Biochemist: The target is a DUF5085 family protein from Lactobacillaceae, with this sequence: MVGYEQAITEKNVIEYKCIADMDMMNEAFQDFAQTIKDAGYTPVKSIFYANGGEIDQTENIPLQIFVPVAEDYHGKLPENFIYRSYFQIRHLLSVRVKGMTNLDFARGLEKLGQAVLETGDLEDPNTPTFFVFHELNGEIYTDISVGLQRRWED

The binder is a nanobody, numbered sequentially rather than by an antibody scheme, and it starts as: QVQLVESGGGSVQAGGSLRLSCAASGSTSSIKYYAWFRQAPGKGREGVAVIGDNPIYFDAVKGRFTISQDNAKNTLYLQMNSLKPEDTAMYYCAADKALQLVPGGWLLDVMDYWGQGTQVTVSS

A model of the two together, with the target as the first chain:
């Protein structure tokens, strides 16, 4: 199922930017999550992330890691952590895939690429690919999103 | 403000079964997920199974372990069947209002509340 004109909207988001190799991403996620809790913030949803690299890139990948938290800003965040009271990315084209393996993502990215072509819109090069995870009825789903450039007439 | 106490650990021969229990007390109304983690000697702590409204199992234990709750959701169980020596670990009960999932289907070791652990030893 392809979702048109989707958005990611969250409040009280902590963001971390880094460069990582593919095989080190889960360590980065673990360190991020631990840092958030050590700083006294309480996640209210799963982390989500944005991959700023090329589709087949496995090294030196620009990553952004995000988590919505319950608290307003109260300090204690290390360097390179950014607190945002409001976070929104709009004009997303999204697909939902079952699972969260690299093979599952590849299937979703293929569907997403076909959907971009069908829209006739251009992909926004300034919007990285977002990966958002959901648990539904004991199954894990991943929403994969790319940005579309807003057309002049819209 | 949430306390978790595990019990039911012990020693068993390979192929055997054990049932772990976790009693939860305190301010449990905010808890959405209960989980079992395990830590083998010299390794990091890893997720085993999670239950919110429905169970989620991680690959190493699918088909062998069952996570469940009682009617009051104050006691969590892990039924472990067909045990193998590689299941030898300290098993921890954990609870949180949110799951922290990463690519590959891994559960991050960052739950809000943890029990003290119960040892499971599986002999060859």
């Amino acid at each position: 199922m392809v979702g048109y004109e989707q958005a990611i909207t969250e409040k009280n988001v902590i963001e971390y930017k880094c460069i990582a190799d593919m095989d080190m991403m889960n360590e980065a996620f673990q360190d991020f999550a631990q840092t958030i809790k050590d700083a006294g913030y309480t996640p209210v949803k799963s982390i989500f992330y944005a991959n700023g690299g090329e589709i087949d890139q496995t090294e030196n990948i620009p990553l952004q890691i995000f988590v919505p938290v319950a608290e307003d800003y109260h300090g204690k965040l290390p360097e390179n952590f950014i607190y945002r009271s409001y976070f929104q990315i709009r004009h997303l084209l999204s697909v939902r895939v079952k699972g969260m393996t690299n093979l599952d993502f590849a299937r979703g990215l293929e569907k997403l690429g076909q959907a971009v072509l069908e829209t006739g819109d251009l992909e926004d090069p300034n919007t990285p690919t977002f990966f958002v995870f959901h648990e539904l009825n004991g199954e894990i789903y991943t929403d994969i999103s790319v940005g579309l450039q807003r057309r002049w007439e819209d | 403000q949430v306390q978790l106490v595990e019990s039911g650990g012990g020693s068993v021969q390979a192929g055997g079964s054990l049932r772990l229990s976790c009693a939860a007390s305190g301010s449990t109304s905010s808890i959405k997920y209960y989980a079992w983690f395990r830590q083998a000697p010299g390794k990091g702590r890893e997720g085993v199974a999670v239950i919110g409204d429905n169970p989620i199992y991680f690959d190493a234990v699918k088909g062998r372990f069952t996570i469940s709750q009682d009617n009051a959701k104050n006691t969590l169980y892990l039924q472990m069947n067909s045990l193998k020596p590689e299941d030898t670990a300290m098993y921890y009960c954990a609870a949180d209002k949110a799951l922290q999932l990463v690519p590959g289907g891994w559960l991050l070791d960052v739950m809000d509340y943890w029990g003290q652990g119960t040892q499971v030893t599986v002999s060859s």

Where does it sit?

Structural biologist: Its CDR3 lies across a target helix bearing F29, Q30 and K37, a loop from T42 to I47, and a hydrophobic patch that includes Y49, M100, F133 and I140. CDR2 meets the target near E135. All structures and binding changes here are predictions, and none comes from measurement.

Biochemist: What happens with L108F and M111V, both in CDR3?

Structural biologist: This mutant ranks worse than the starting parent sequence. Binder L108 rests against target F29 and Q30, whereas phenylalanine finds no lasting contact. Binder position 111 only grazes target K37 either way. The aromatic ring may fit poorly against the helix, though the two mutations aren't separated.

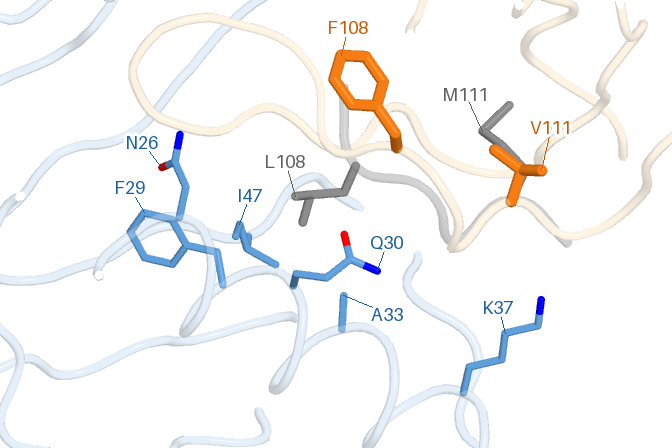
L108F and M111V near target F29, Q30 and K37, with old side chains gray, new ones orange and target residues blue. Here and below, any dashes link polar atoms that lie close in one sampled model; the discussion ignores those that don't recur across predictions.

Biochemist: And L101Q with P103M, in the same loop?

Structural biologist: The predicted effect is strongly negative. In the parent sequence, L101 touches target M100 and I140, while P103 nestles among target F29, Y49, F105 and F133. The mutant cannot be placed reliably, so its contacts are unknown.

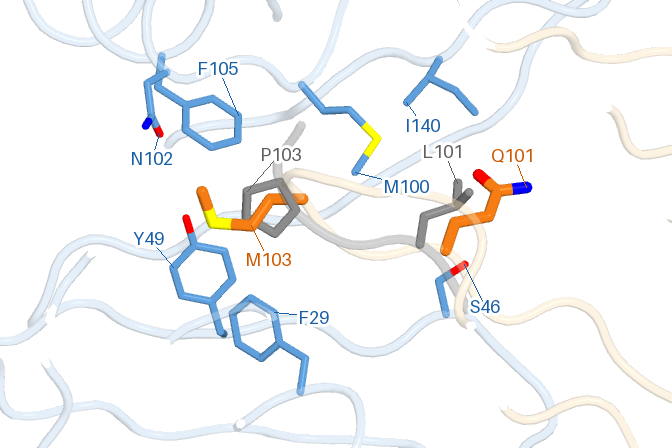
L101Q and P103M with target F29, Y49, M100, F105 and I140.

Biochemist: What about L101Q alone?

Structural biologist: It is a far poorer predicted binder, again without a dependable placement. This mutation therefore suffices for a large loss, probably because a polar amide is ill suited to the greasy side chains of target M100 and I140.

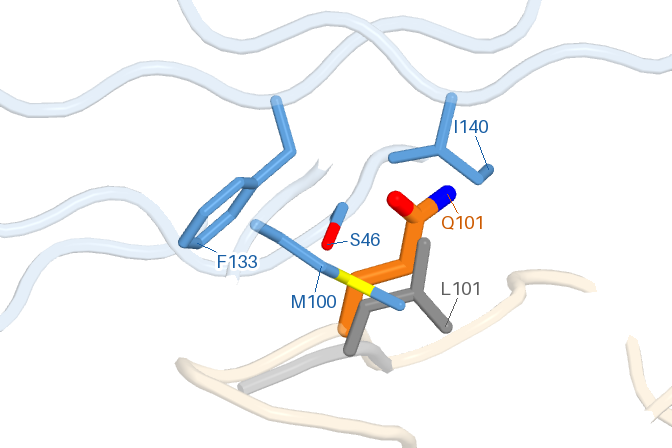
L101Q with target S46, M100, F133 and I140.

Biochemist: Further along CDR3, how do D109A and V110T fare?

Structural biologist: Together they are expected to hurt. Binder position 109 loses its backbone hydrogen bond to target Q30. Threonine at 110 keeps valine's contacts with target Q34 and K37 but loses target A33, whose methyl group may prefer a nonpolar neighbor. Either mutation could be responsible.

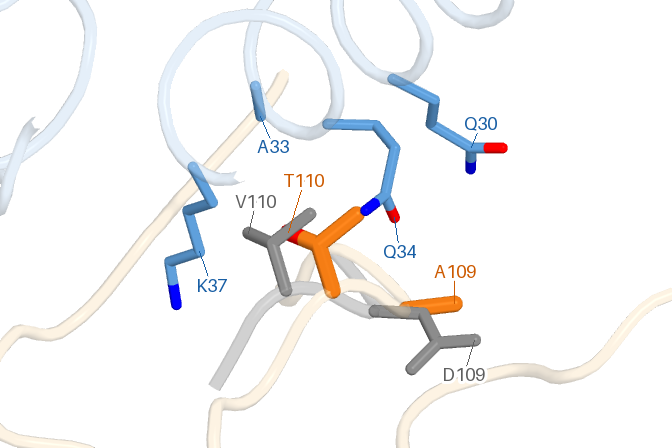
D109A and V110T with target Q30, A33, Q34 and K37.

Biochemist: What do Y33S in CDR1 and L99R in CDR3 do?

Structural biologist: They are predicted to impair binding. Serine gives up tyrosine's faint contact with target E135. Arginine forms a salt bridge to that glutamate, where leucine only brushes target K45 and S46. However, binder Q100 loses its hydrogen bonds to the target backbone at K45 and I47, which may outweigh the new charge pair.

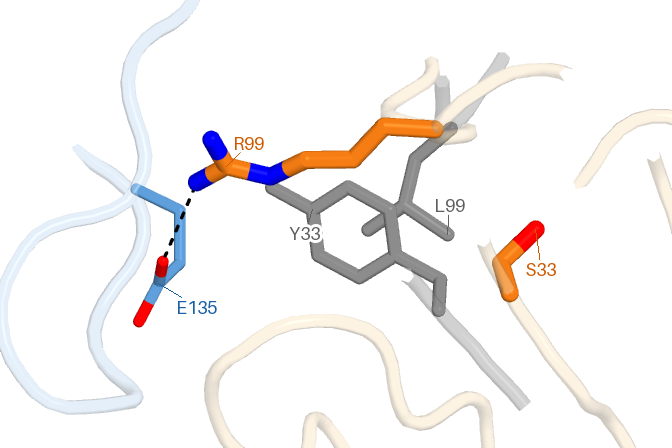
Y33S and L99R with target E135.

Biochemist: How does P103G in CDR3 compare?

Structural biologist: It ranks about the same, so the parent sequence stays. Glycine only skims the target's aromatic patch and lacks proline's backbone hydrogen bond to target N26, while binder D109 gains a hydrogen bond to target Q30. The contacts don't readily explain why losing so much packing costs so little.

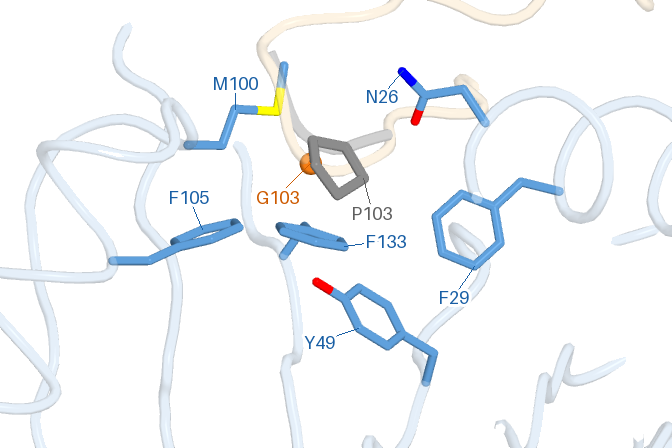
P103G with target N26, F29, Y49, F105 and F133.

Biochemist: And P103I combined with D109S?

Structural biologist: That mutant is a poorer predicted binder. Isoleucine keeps most of proline's partners, trading target F133 for M25, and serine preserves the backbone hydrogen bond to target Q30. Such modest shifts give no clear cause.

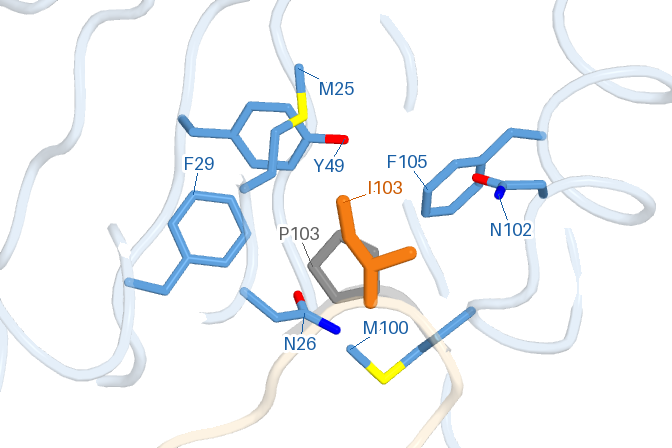
P103I with target M25, N26, F29, Y49 and F105.

Biochemist: What if Y33E accompanies P103S?

Structural biologist: The pair ranks far worse, and no trustworthy complex emerges. Glutamate at binder position 33 might repel target E135, which tyrosine lightly touches, and serine might suit the aromatic patch less than proline. Both ideas are inferences.

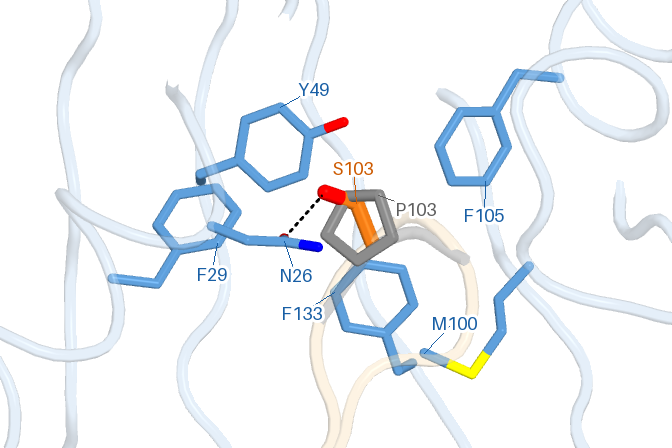
P103S with target N26, F29, Y49, F105 and F133.

Biochemist: What does D109N do by itself?

Structural biologist: Predicted binding is essentially unchanged, and the mutation isn't kept. Asparagine makes the same backbone hydrogen bond to target Q30 as aspartate, suggesting that the negative charge is dispensable.

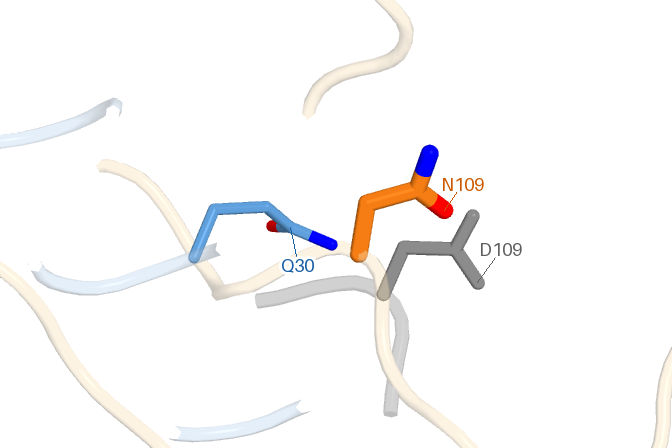
D109N with target Q30.

Biochemist: How about P55A in CDR2 with A98L in CDR3?

Structural biologist: This is a better predicted binder, and it becomes the parent sequence. Leucine retains alanine's contacts with target V44 and K45 and also reaches P43, while binder position 55 loses a marginal contact with target G138. Fuller coverage of the target loop is a plausible reason, but neither mutation is isolated.

The wider interface shifts too. Target E135 gains a hydrogen bond from binder Y33 and contact with binder L99, and binder Q100 settles against target I47. Binder D96 loses its salt bridge to target K37, and binder L101 and P103 lose their backbone hydrogen bonds to the target.

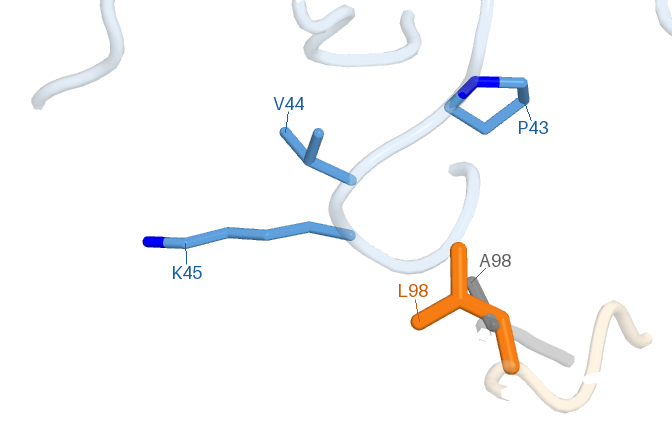
A98L with target P43, V44 and K45.

Biochemist: On that background, what does V102A in CDR3 do?

Structural biologist: It is predicted to improve binding and joins the parent sequence. Valine touches target N26 and F29, and alanine keeps only F29. No added contact explains the gain, but a smaller side chain may let the loop sit more comfortably against the helix.

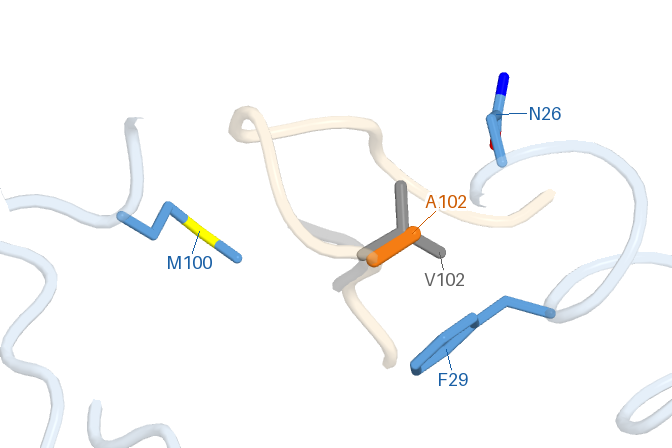
V102A with target N26, F29 and M100.

Biochemist: And D109H?

Structural biologist: The predicted effect is neutral, so aspartate stays. Histidine keeps the backbone hydrogen bond to target Q30 and also leans against that residue, with no evident benefit.

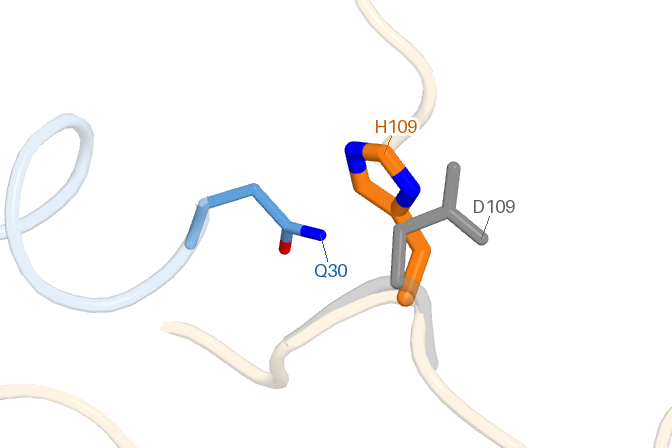
D109H with target Q30.

Biochemist: What comes of A102K together with L108F?

Structural biologist: They are expected to hurt considerably. Lysine keeps alanine's contact with target F29 and adds a hydrogen bond to N26. Phenylalanine, though, leaves target F29 and scarcely reaches Q30, and binder D109 loses its backbone hydrogen bond, as in the earlier L108F mutant. Two larger side chains may crowd the helix, but their shares of the loss are unknown.

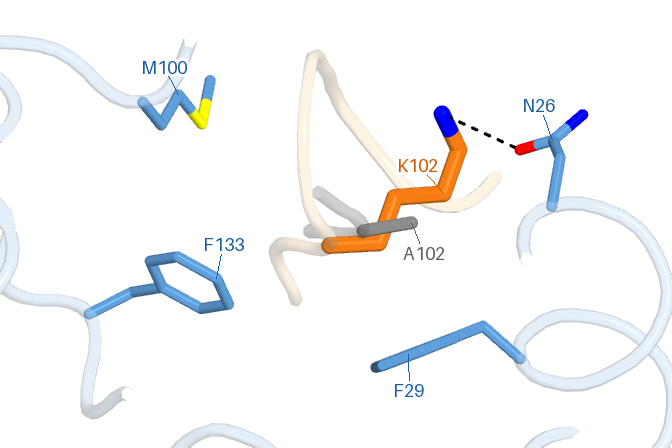
A102K with target N26, F29, M100 and F133.

Biochemist: How do A55I in CDR2 and L101N in CDR3 fare?

Structural biologist: The mutant ranks far worse. Isoleucine makes no stable target contact, where alanine has little to lose. Asparagine keeps target M100 but loses I140, and binder I56 and L99 both lose contact with target E135. This echoes L101Q, although A55I may contribute.

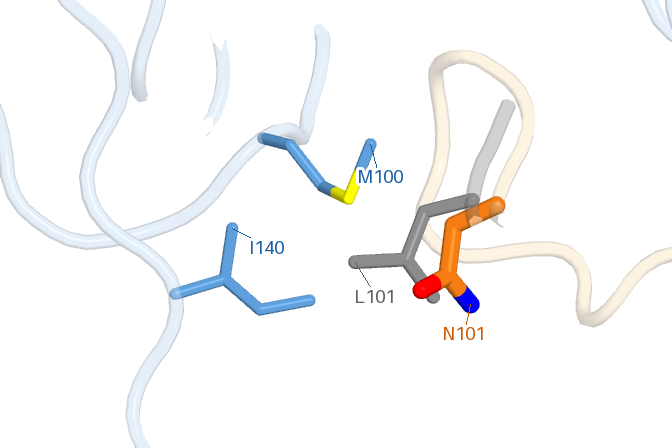
L101N with target M100 and I140.

Biochemist: What about L108V?

Structural biologist: Its predicted effect is negative. Valine still touches target Q30 but no longer F29, and a new backbone hydrogen bond from binder L107 to target Q30 apparently doesn't compensate. Valine seems too short to reach the aromatic ring.

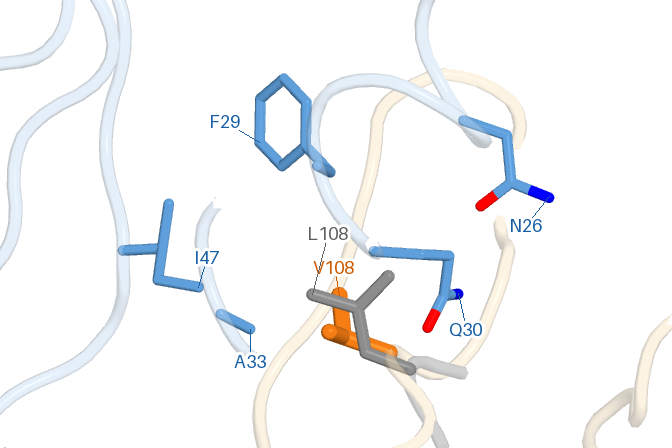
L108V with target N26, F29, Q30, A33 and I47.

Biochemist: Which design ranks best overall?

Structural biologist: The one carrying P55A, A98L and V102A. It is a far better predicted binder than the start, with a confidently modelled interface, and its sequence is: QVQLVESGGGSVQAGGSLRLSCAASGSTSSIKYYAWFRQAPGKGREGVAVIGDNAIYFDAVKGRFTISQDNAKNTLYLQMNSLKPEDTAMYYCAADKLLQLAPGGWLLDVMDYWGQGTQVTVSS

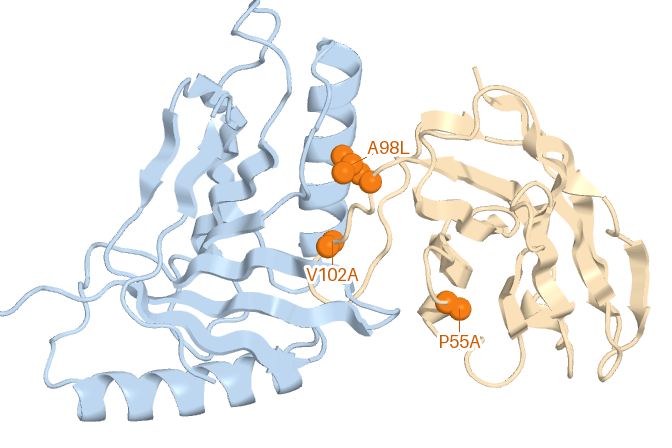
The whole final complex, with the target pale blue, the binder pale orange and the P55A, A98L and V102A side chains as orange spheres.

Biochemist: So what does this target want from a binder?

Structural biologist: The predictions favor a CDR3 with nonpolar side chains of well-matched size. On the binder, that means leucine at 101 against target M100 and I140, leucine at 108 against target F29 and Q30, and a small alanine at 102. Leucine at 98 along the target's P43 to K45 loop is favored too, though only seen together with P55A.

Hydrogen bonds surround that packing. Binder Q100 reaches the target backbone at K45 and I47, binder G104 pairs backbone to backbone with target M100, and binder Y33 meets target E135. Binder position 109 accepts aspartate, asparagine or histidine, probably because it bonds through its backbone. Binder P103 occupies the aromatic patch, yet glycine is tolerated there in the starting sequence.

The predictions argue against polar amides at binder position 101, against valine at 108 and, less directly, against phenylalanine there. They also caution against gaining a salt bridge or hydrogen bond at the expense of the contacts CDR3 already makes.